A phenylalanine sits in a loop between two short helices of this target, a bacterial DUF4288 domain-containing protein. The starting design, a 65-residue minibinder, gathered several side chains around that ring.

Target: MGYVPKDARWYLADVVLEHVIEDDRRNLVHVNTHLVEAASPEEAYKKACELGRSSQRRYLNTDHKRVHVKYRGLRELNVIHDDLEDGVELSFEEIVSVPESRLKRWVKPKKELGVFAPRRPRTRGPNYMPLSVMRDLEAAGFTRADLEGRSGRRRSSRSAGHGKRARPRK

Starting binder: MEIFQEIYPKHGKQAIRAIAEVYKDFRKTKDVDKLKEKLRKVAKDFGIPESSVDELIEVAISKFQ

The predicted pose of the binder on its target:
Amino acid sequence: MGYVPKDARWYLADVVLEHVIEDDRRNLVHVNTHLVEAASPEEAYKKACELGRSSQRRYLNTDHKRVHVKYRGLRELNVIHDDLEDGVELSFEEIVSVPESRLKRWVKPKKELGVFAPRRPRTRGPNYMPLSVMRDLEAAGFTRADLEGRSGRRRSSRSAGHGKRARPRK
Amino acid sequence: MEIFQEIYPKHGKQAIRAIAEVYKDFRKTKDVDKLKEKLRKVAKDFGIPESSVDELIEVAISKFQ
């Protein structure tokens, strides 16, 4: 149990959302970290749970399969000890007896940090993209054929180069 | 549409919507410099890496120019 200052105003909540997708045996779990303003740990808890419950939804993905987003609970709820400003520590983790090889794997070169890393080719993960996203793209001028041809297939738009048409992989 | 399938998981529906609005504007103006400027602003707002922005620019030019 951590220390909570009497005048604490800000908390971090890790909300766990499970995505269950029709015809895909793999679940997909998001752990979303939220900033929560509260006057007490009990208020922070209530607000964090409500964020989780209000995130539950059912919709169709771009393959027209049902997606059910289920709130599973909080992974963690911790206080932010200082005022919110540039450089504030949001959380920390204390780990003892870390082997050198593991420590080296934790530290990434600049180019591998998420904000700098190049786009990775798509891997096959569960499809949780809502069908409503297709509506936005259609309004932008993409045809249904443009969109549906990509839903269940892997194609690289990078092969198009300087505006050349992408050649599908055989 | 491979790029959108890669953007959505990391950046959400709002990022796709913002990109779509830029594309609508480009279809009307055909102004490549404005396209680049607006896509870079969207990318900054949503944390989209520059390599993805380059691809989004290429998609717009290929599809709508």

The ring was the target's F142, flanked by the binder's M1, F4, Y23, V59, K63 and F64. Below, numbers above 65 belong to the target, and lower ones to the binder unless stated otherwise. Each variant was built on, and compared with, the incumbent, the best design up to that point. All structures and outcomes were computed, and none was checked by experiment.

## Glutamine at 13

I'd call K13->Q a predicted winner for binding. In helix 2, lysine had only leaned on V133. Glutamine kept that contact and hydrogen-bonded to D136 and to S132, including its backbone. An amide can both donate and accept hydrogen bonds, which probably suited this polar patch. The edit was carried forward.

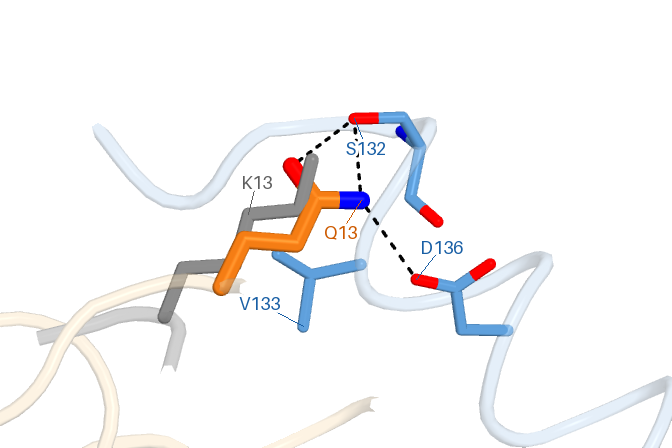
K13->Q beside the target's S132, V133 and D136, with the old side chain gray, the new one orange and target residues blue. Here and below, any dashes link polar atoms that lie close in one sampled model; the text follows the consensus of the predictions, so the two can differ.

## Shorter side chains at 23 and 55

The Y23->N/E55->D variant was predicted to bind far less avidly than the incumbent. Y23 in helix 2 had rested against F142, and E55 in helix 4 had formed a salt bridge with R119. The variant yielded no reliable complex. Losing an aromatic partner for F142 was a plausible cause, but the edits could not be separated.

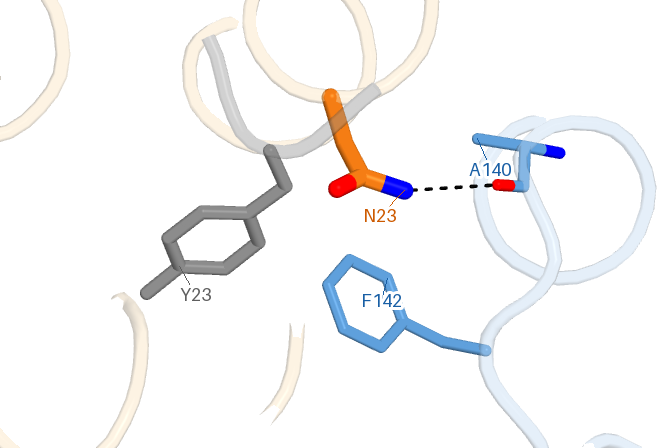
Y23->N near the target's A140 and F142.

## Leucine at 2, tyrosine at 55

After E2->L/E55->Y, the binder showed a loss in predicted affinity. E2 in helix 1 had touched P121, and E55 had paired with R119. Neither replacement found a lasting partner. The binder shifted, bringing M1 against the target's T62 and M134, while I3 and E6 lost R119. Giving up the pairing with that arginine may have contributed.

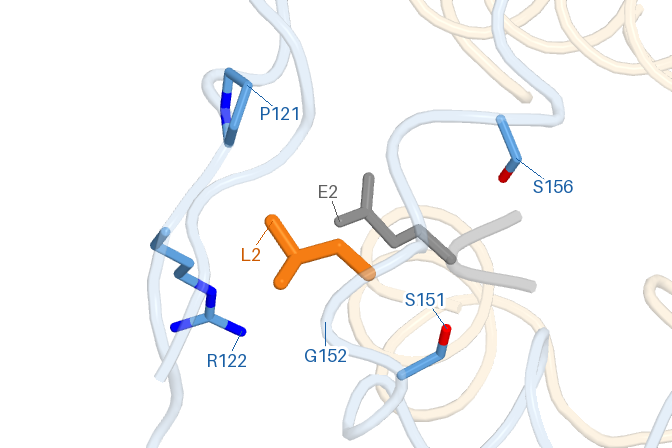
E2->L near the target's P121, R122 and G152.

## Isoleucine at 27

R27->I sent predicted affinity down. Arginine had reached from helix 2 to hydrogen-bond with the backbone of A140, whereas isoleucine only grazed A140 and G141. The pose moved, loosening Q13 from S132 and K63 from F142. A short, branched hydrocarbon seemed a poor match for the exposed backbone at this helix end.

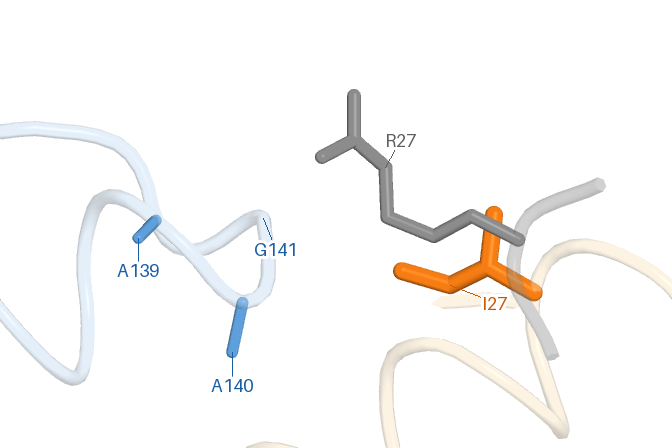
R27->I beside the target's A139, A140 and G141.

## Phenylalanine at 9

P9->F came out a winner for modelled binding. Proline in helix 1 had touched only Y128, while phenylalanine also reached the target's H19, L28 and H30. Q5 gained contact with Y128 and a hydrogen bond to the M129 backbone, though Y8 let go of M129. The broad ring probably helped by covering surface that proline could not reach. This became the incumbent.

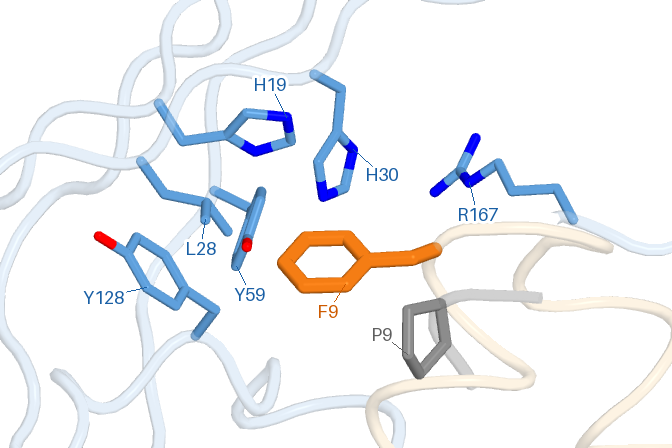
P9->F among the target's H19, L28, H30 and Y128.

## Methionine at 6

The E6->M variant was expected to bind about as well as the incumbent. Helix 1 lost its salt bridge to R119, and methionine found no stable contact. The E55 bridge and the Q5 bond to M129 also went, but M1 met F142 and F9 engaged the target's R57. Either these changes balanced, or R119 mattered little in this design. The edit was not kept.

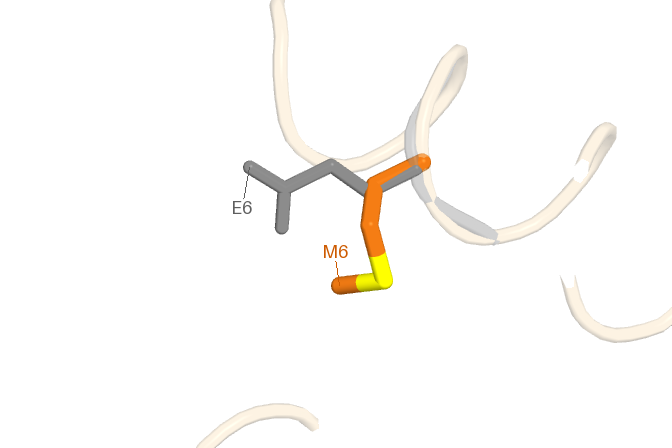
E6->M, with the old binder laid onto the new pose and no target residue close enough to draw.

## Glutamine at 20

With A20->Q, computed affinity fell below the incumbent's. Alanine in helix 2 had just brushed D136 and A140. Glutamine lay against D136 and hydrogen-bonded to its backbone, so the contacts alone did not explain the loss. Perhaps there was little room where the two helices met.

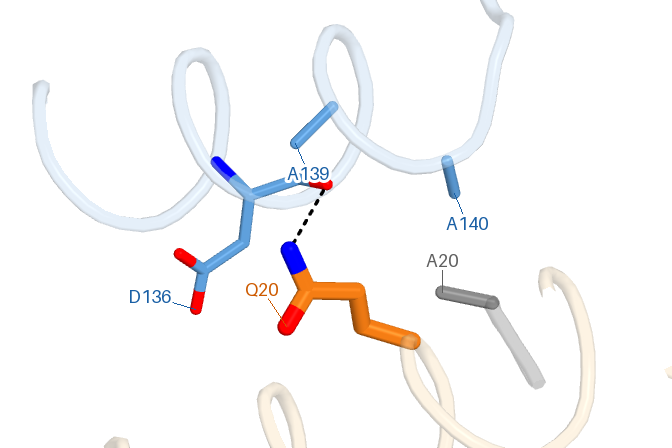
A20->Q facing the target's D136, A139 and A140.

## Isoleucine at 9

F9->I registered a drop in predicted affinity. Isoleucine held on to Y128 but lost the target's H19, L28 and H30, and Q5 no longer bonded to the M129 backbone. Like proline, it touched only the nearest partner, suggesting that this position needed reach as well as hydrophobicity.

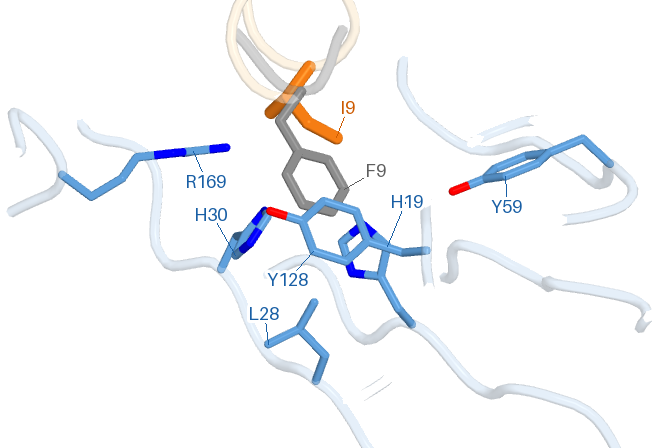
F9->I near the target's H19, L28, H30 and Y128.

## Lysine at 59

I'd call V59->K neutral for predicted binding. Valine in helix 4 had sat against F142, and lysine only skimmed the ring. That contact was apparently a minor part of the cluster, able to tolerate a charged replacement. Valine stayed.

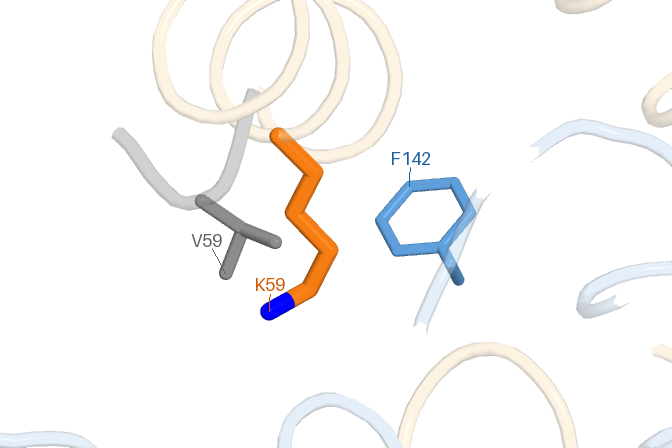
V59->K next to the target's F142.

## Isoleucine at 20, glutamine at 55

The A20->I/E55->Q variant was predicted to bind less avidly than the incumbent. Isoleucine pressed against D136, L137 and A140, well beyond alanine's light touch, while the uncharged Q55 lost R119. The binder shifted, breaking the E6 salt bridge and the Q13 bond to the S132 backbone. Crowding at 20 would fit the earlier glutamine result, though the lost charge could also have mattered.

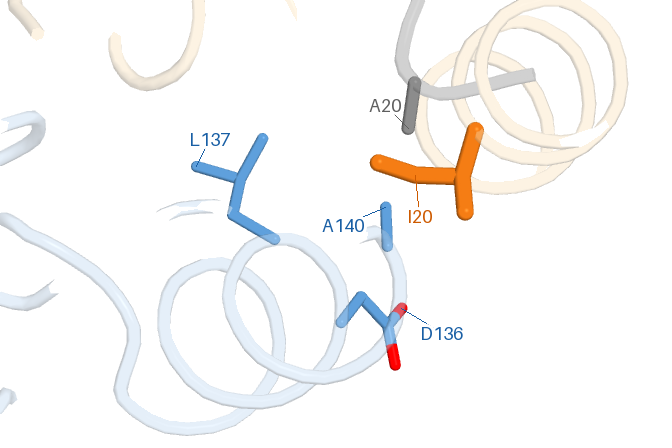
A20->I facing the target's D136, L137 and A140.

## Aromatics at 2 and 8

After E2->F/Y8->W, the model showed a gain in affinity. F2 gave up glutamate's hydrogen bond to the R122 backbone and hardly touched Y128. Tryptophan kept tyrosine's contacts with the target's Y59, P130 and V133 and added its R57.

The pose shifted, and Q5 lost its bond to M129. F9 left Y128 and settled against the target's L17 and R57, forming a backbone hydrogen bond to the latter. The larger ring at 8 may have drawn helix 1 toward these strands, although the pair could not apportion credit. Both edits were carried forward.

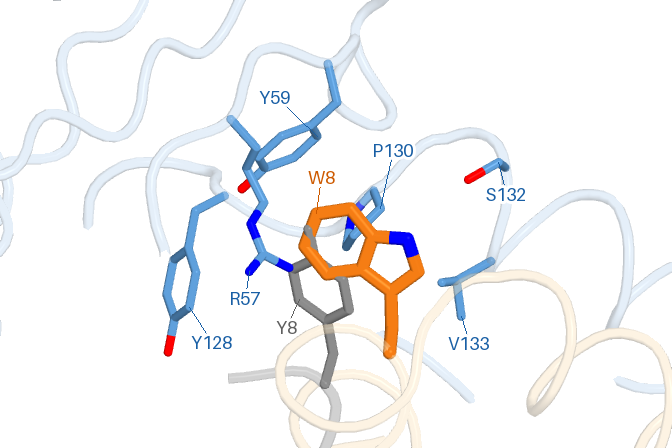
Y8->W among the target's R57, Y59, P130 and V133.

## Histidine at 5, valine at 16

Q5->H/I16->V moved predicted affinity up. Histidine retained glutamine's contacts with Y128 and M129 and added P130, a good partner for a flat ring. In helix 2, valine touched V133 just as isoleucine had, while elsewhere F4 lost L147. The ring contact offered one explanation and a trimmer fit at 16 another. The pair entered the incumbent together.

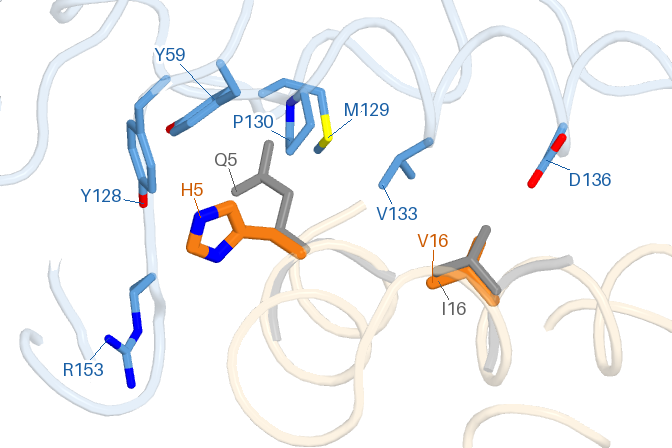
Q5->H and I16->V near the target's Y128, M129, P130 and V133.

## Asparagine at 63, tyrosine at 64

K63->N/F64->Y was a loser for predicted binding. At the end of helix 4, asparagine traded lysine's salt bridge with D146 for a hydrogen bond to R150. Tyrosine kept phenylalanine's contacts with G141 and F142 and bonded to the A140 backbone. The pose shifted, and M1 reached L147. The new hydrogen bonds may not have repaid the lost charge pair, but neither edit was tested alone.

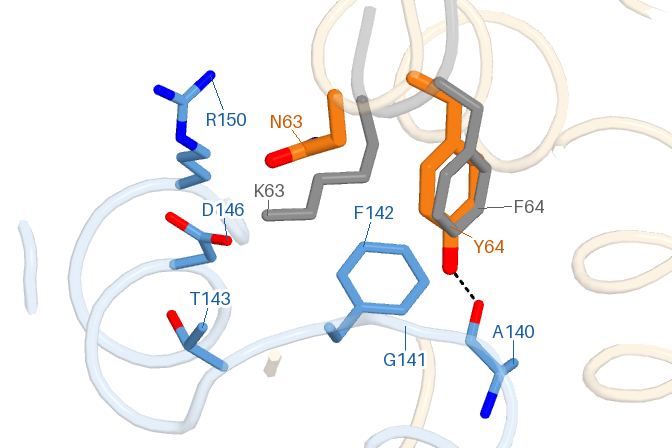
K63->N and F64->Y around the target's A140, F142, D146 and R150.

## Lysine at 27

The R27->K variant was expected to bind about as well as the incumbent. Lysine lost the hydrogen bond to the A140 backbone and made only glancing contact with A140 and G141. Since isoleucine had lost the same bond and fared worse, length, flexibility or positive charge probably mattered more than the bond itself. Arginine stayed.

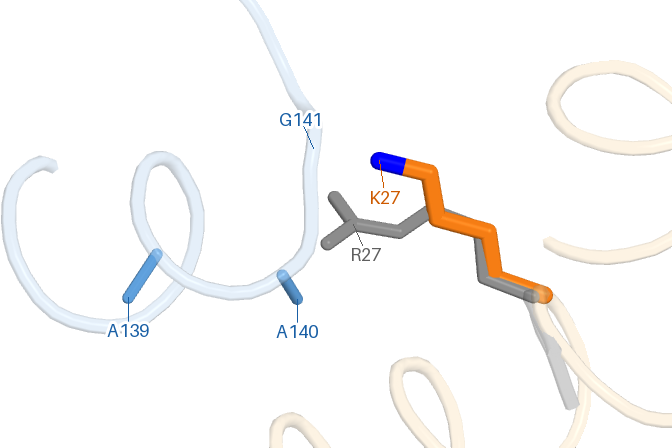
R27->K beside the target's A139, A140 and G141.

## Glutamate at 2

After F2->E, the binder showed parity in predicted affinity. Phenylalanine had only brushed G152 and R153. Glutamate hydrogen-bonded to Y128, and F4 regained L147. Restoring the original residue at no apparent cost suggested that W8 had supplied the earlier paired gain. The incumbent kept F2.

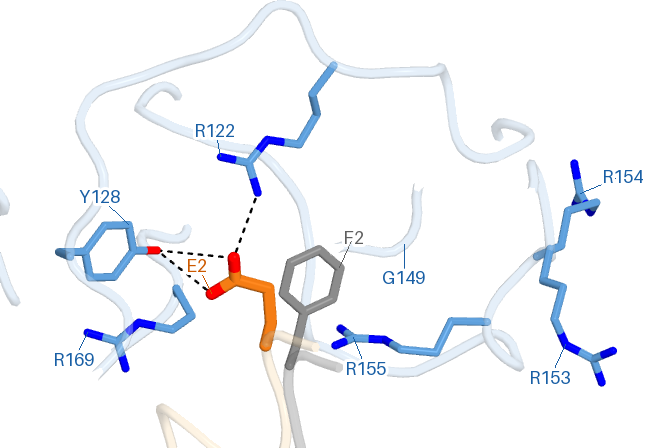
F2->E near the target's R122, Y128 and R153.

## Tyrosine at 2, methionine at 9

F2->Y/F9->M lowered computed affinity. Position 2 stayed marginal, swapping faint contacts with G152 and R153 for faint ones with R122 and Y128. Methionine preserved the packing and backbone bond with the target's R57 but lost its L17 and S55. Given the tolerance seen at 2, the missing ring at 9 was the likelier cause.

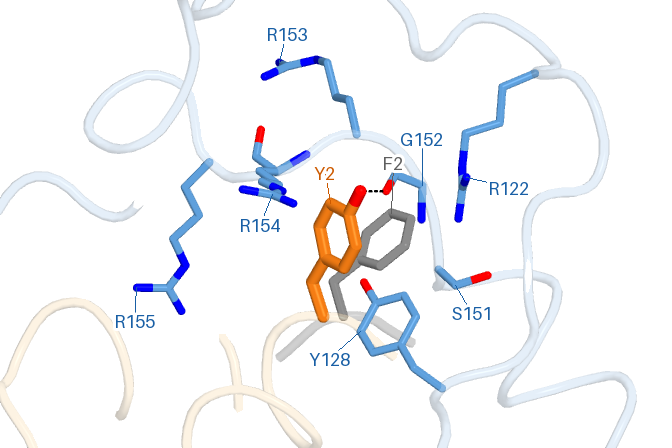
F2->Y near the target's R122, Y128, G152 and R153.

## Aspartate at 4

I'd call F4->D a heavy loser for predicted binding. Phenylalanine in helix 1 had nestled against L137 and F142, and with aspartate the model could not place the binder reliably. The edit removed a large nonpolar surface and put a charge in a greasy patch, where shedding water was probably costly.

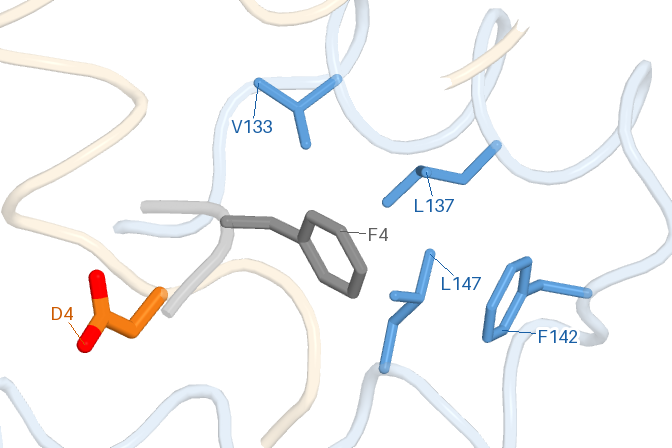
F4->D laid onto the earlier design's pose, near the target's V133, L137, F142 and L147.

## Phenylalanine at 6, lysine at 23

The E6->F/Y23->K variant was predicted to bind far less avidly than the incumbent. E6 had by then no consistent partner, while Y23 still lay against F142. No trustworthy complex emerged. Position 6 had tolerated methionine, and both variants lacking Y23 had collapsed, so suspicion fell on the lost tyrosine, though it was never changed alone.

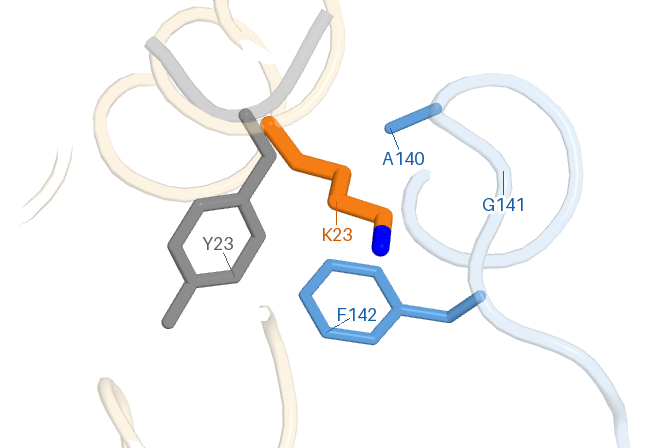
Y23->K near the target's A140, G141 and F142.

## What the target wants

The best design was the incumbent established by Q5->H/I16->V, carrying E2->F/Q5->H/Y8->W/P9->F/K13->Q/I16->V in all. Its predicted binding was far better than the starting design's, and its interface was modelled with confidence.

Final binder: MFIFHEIWFKHGQQAVRAIAEVYKDFRKTKDVDKLKEKLRKVAKDFGIPESSVDELIEVAISKFQ

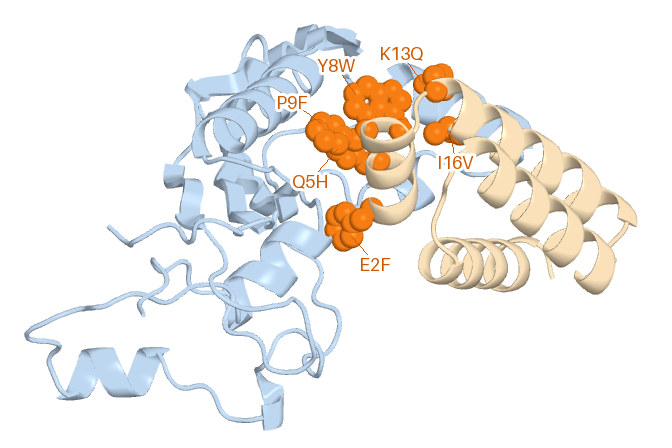
The whole final complex, with the target pale blue, the binder pale orange and side chains that differ from the start as orange spheres.

The predictions favored aromatic rings on two patches. Around L137 and F142, the binder needed F4 and probably Y23, with F64 alongside. Toward the target's strands and the loop at P130, they favored phenylalanine at 9 and probably tryptophan at 8, while H5 and V16 were supported only as a pair.

Between the patches, the predictions favored glutamine at 13 for hydrogen bonding to S132 and D136, and a small residue at 20. At the rim they favored a long, basic side chain at 27 and, less certainly, K63 opposite D146. Positions 2, 6 and 59 tolerated some substitution. The changes to avoid were a charge at 4, polar replacements for the ring at 23, aliphatic residues at 9, bulk at 20 and a short, branched side chain at 27.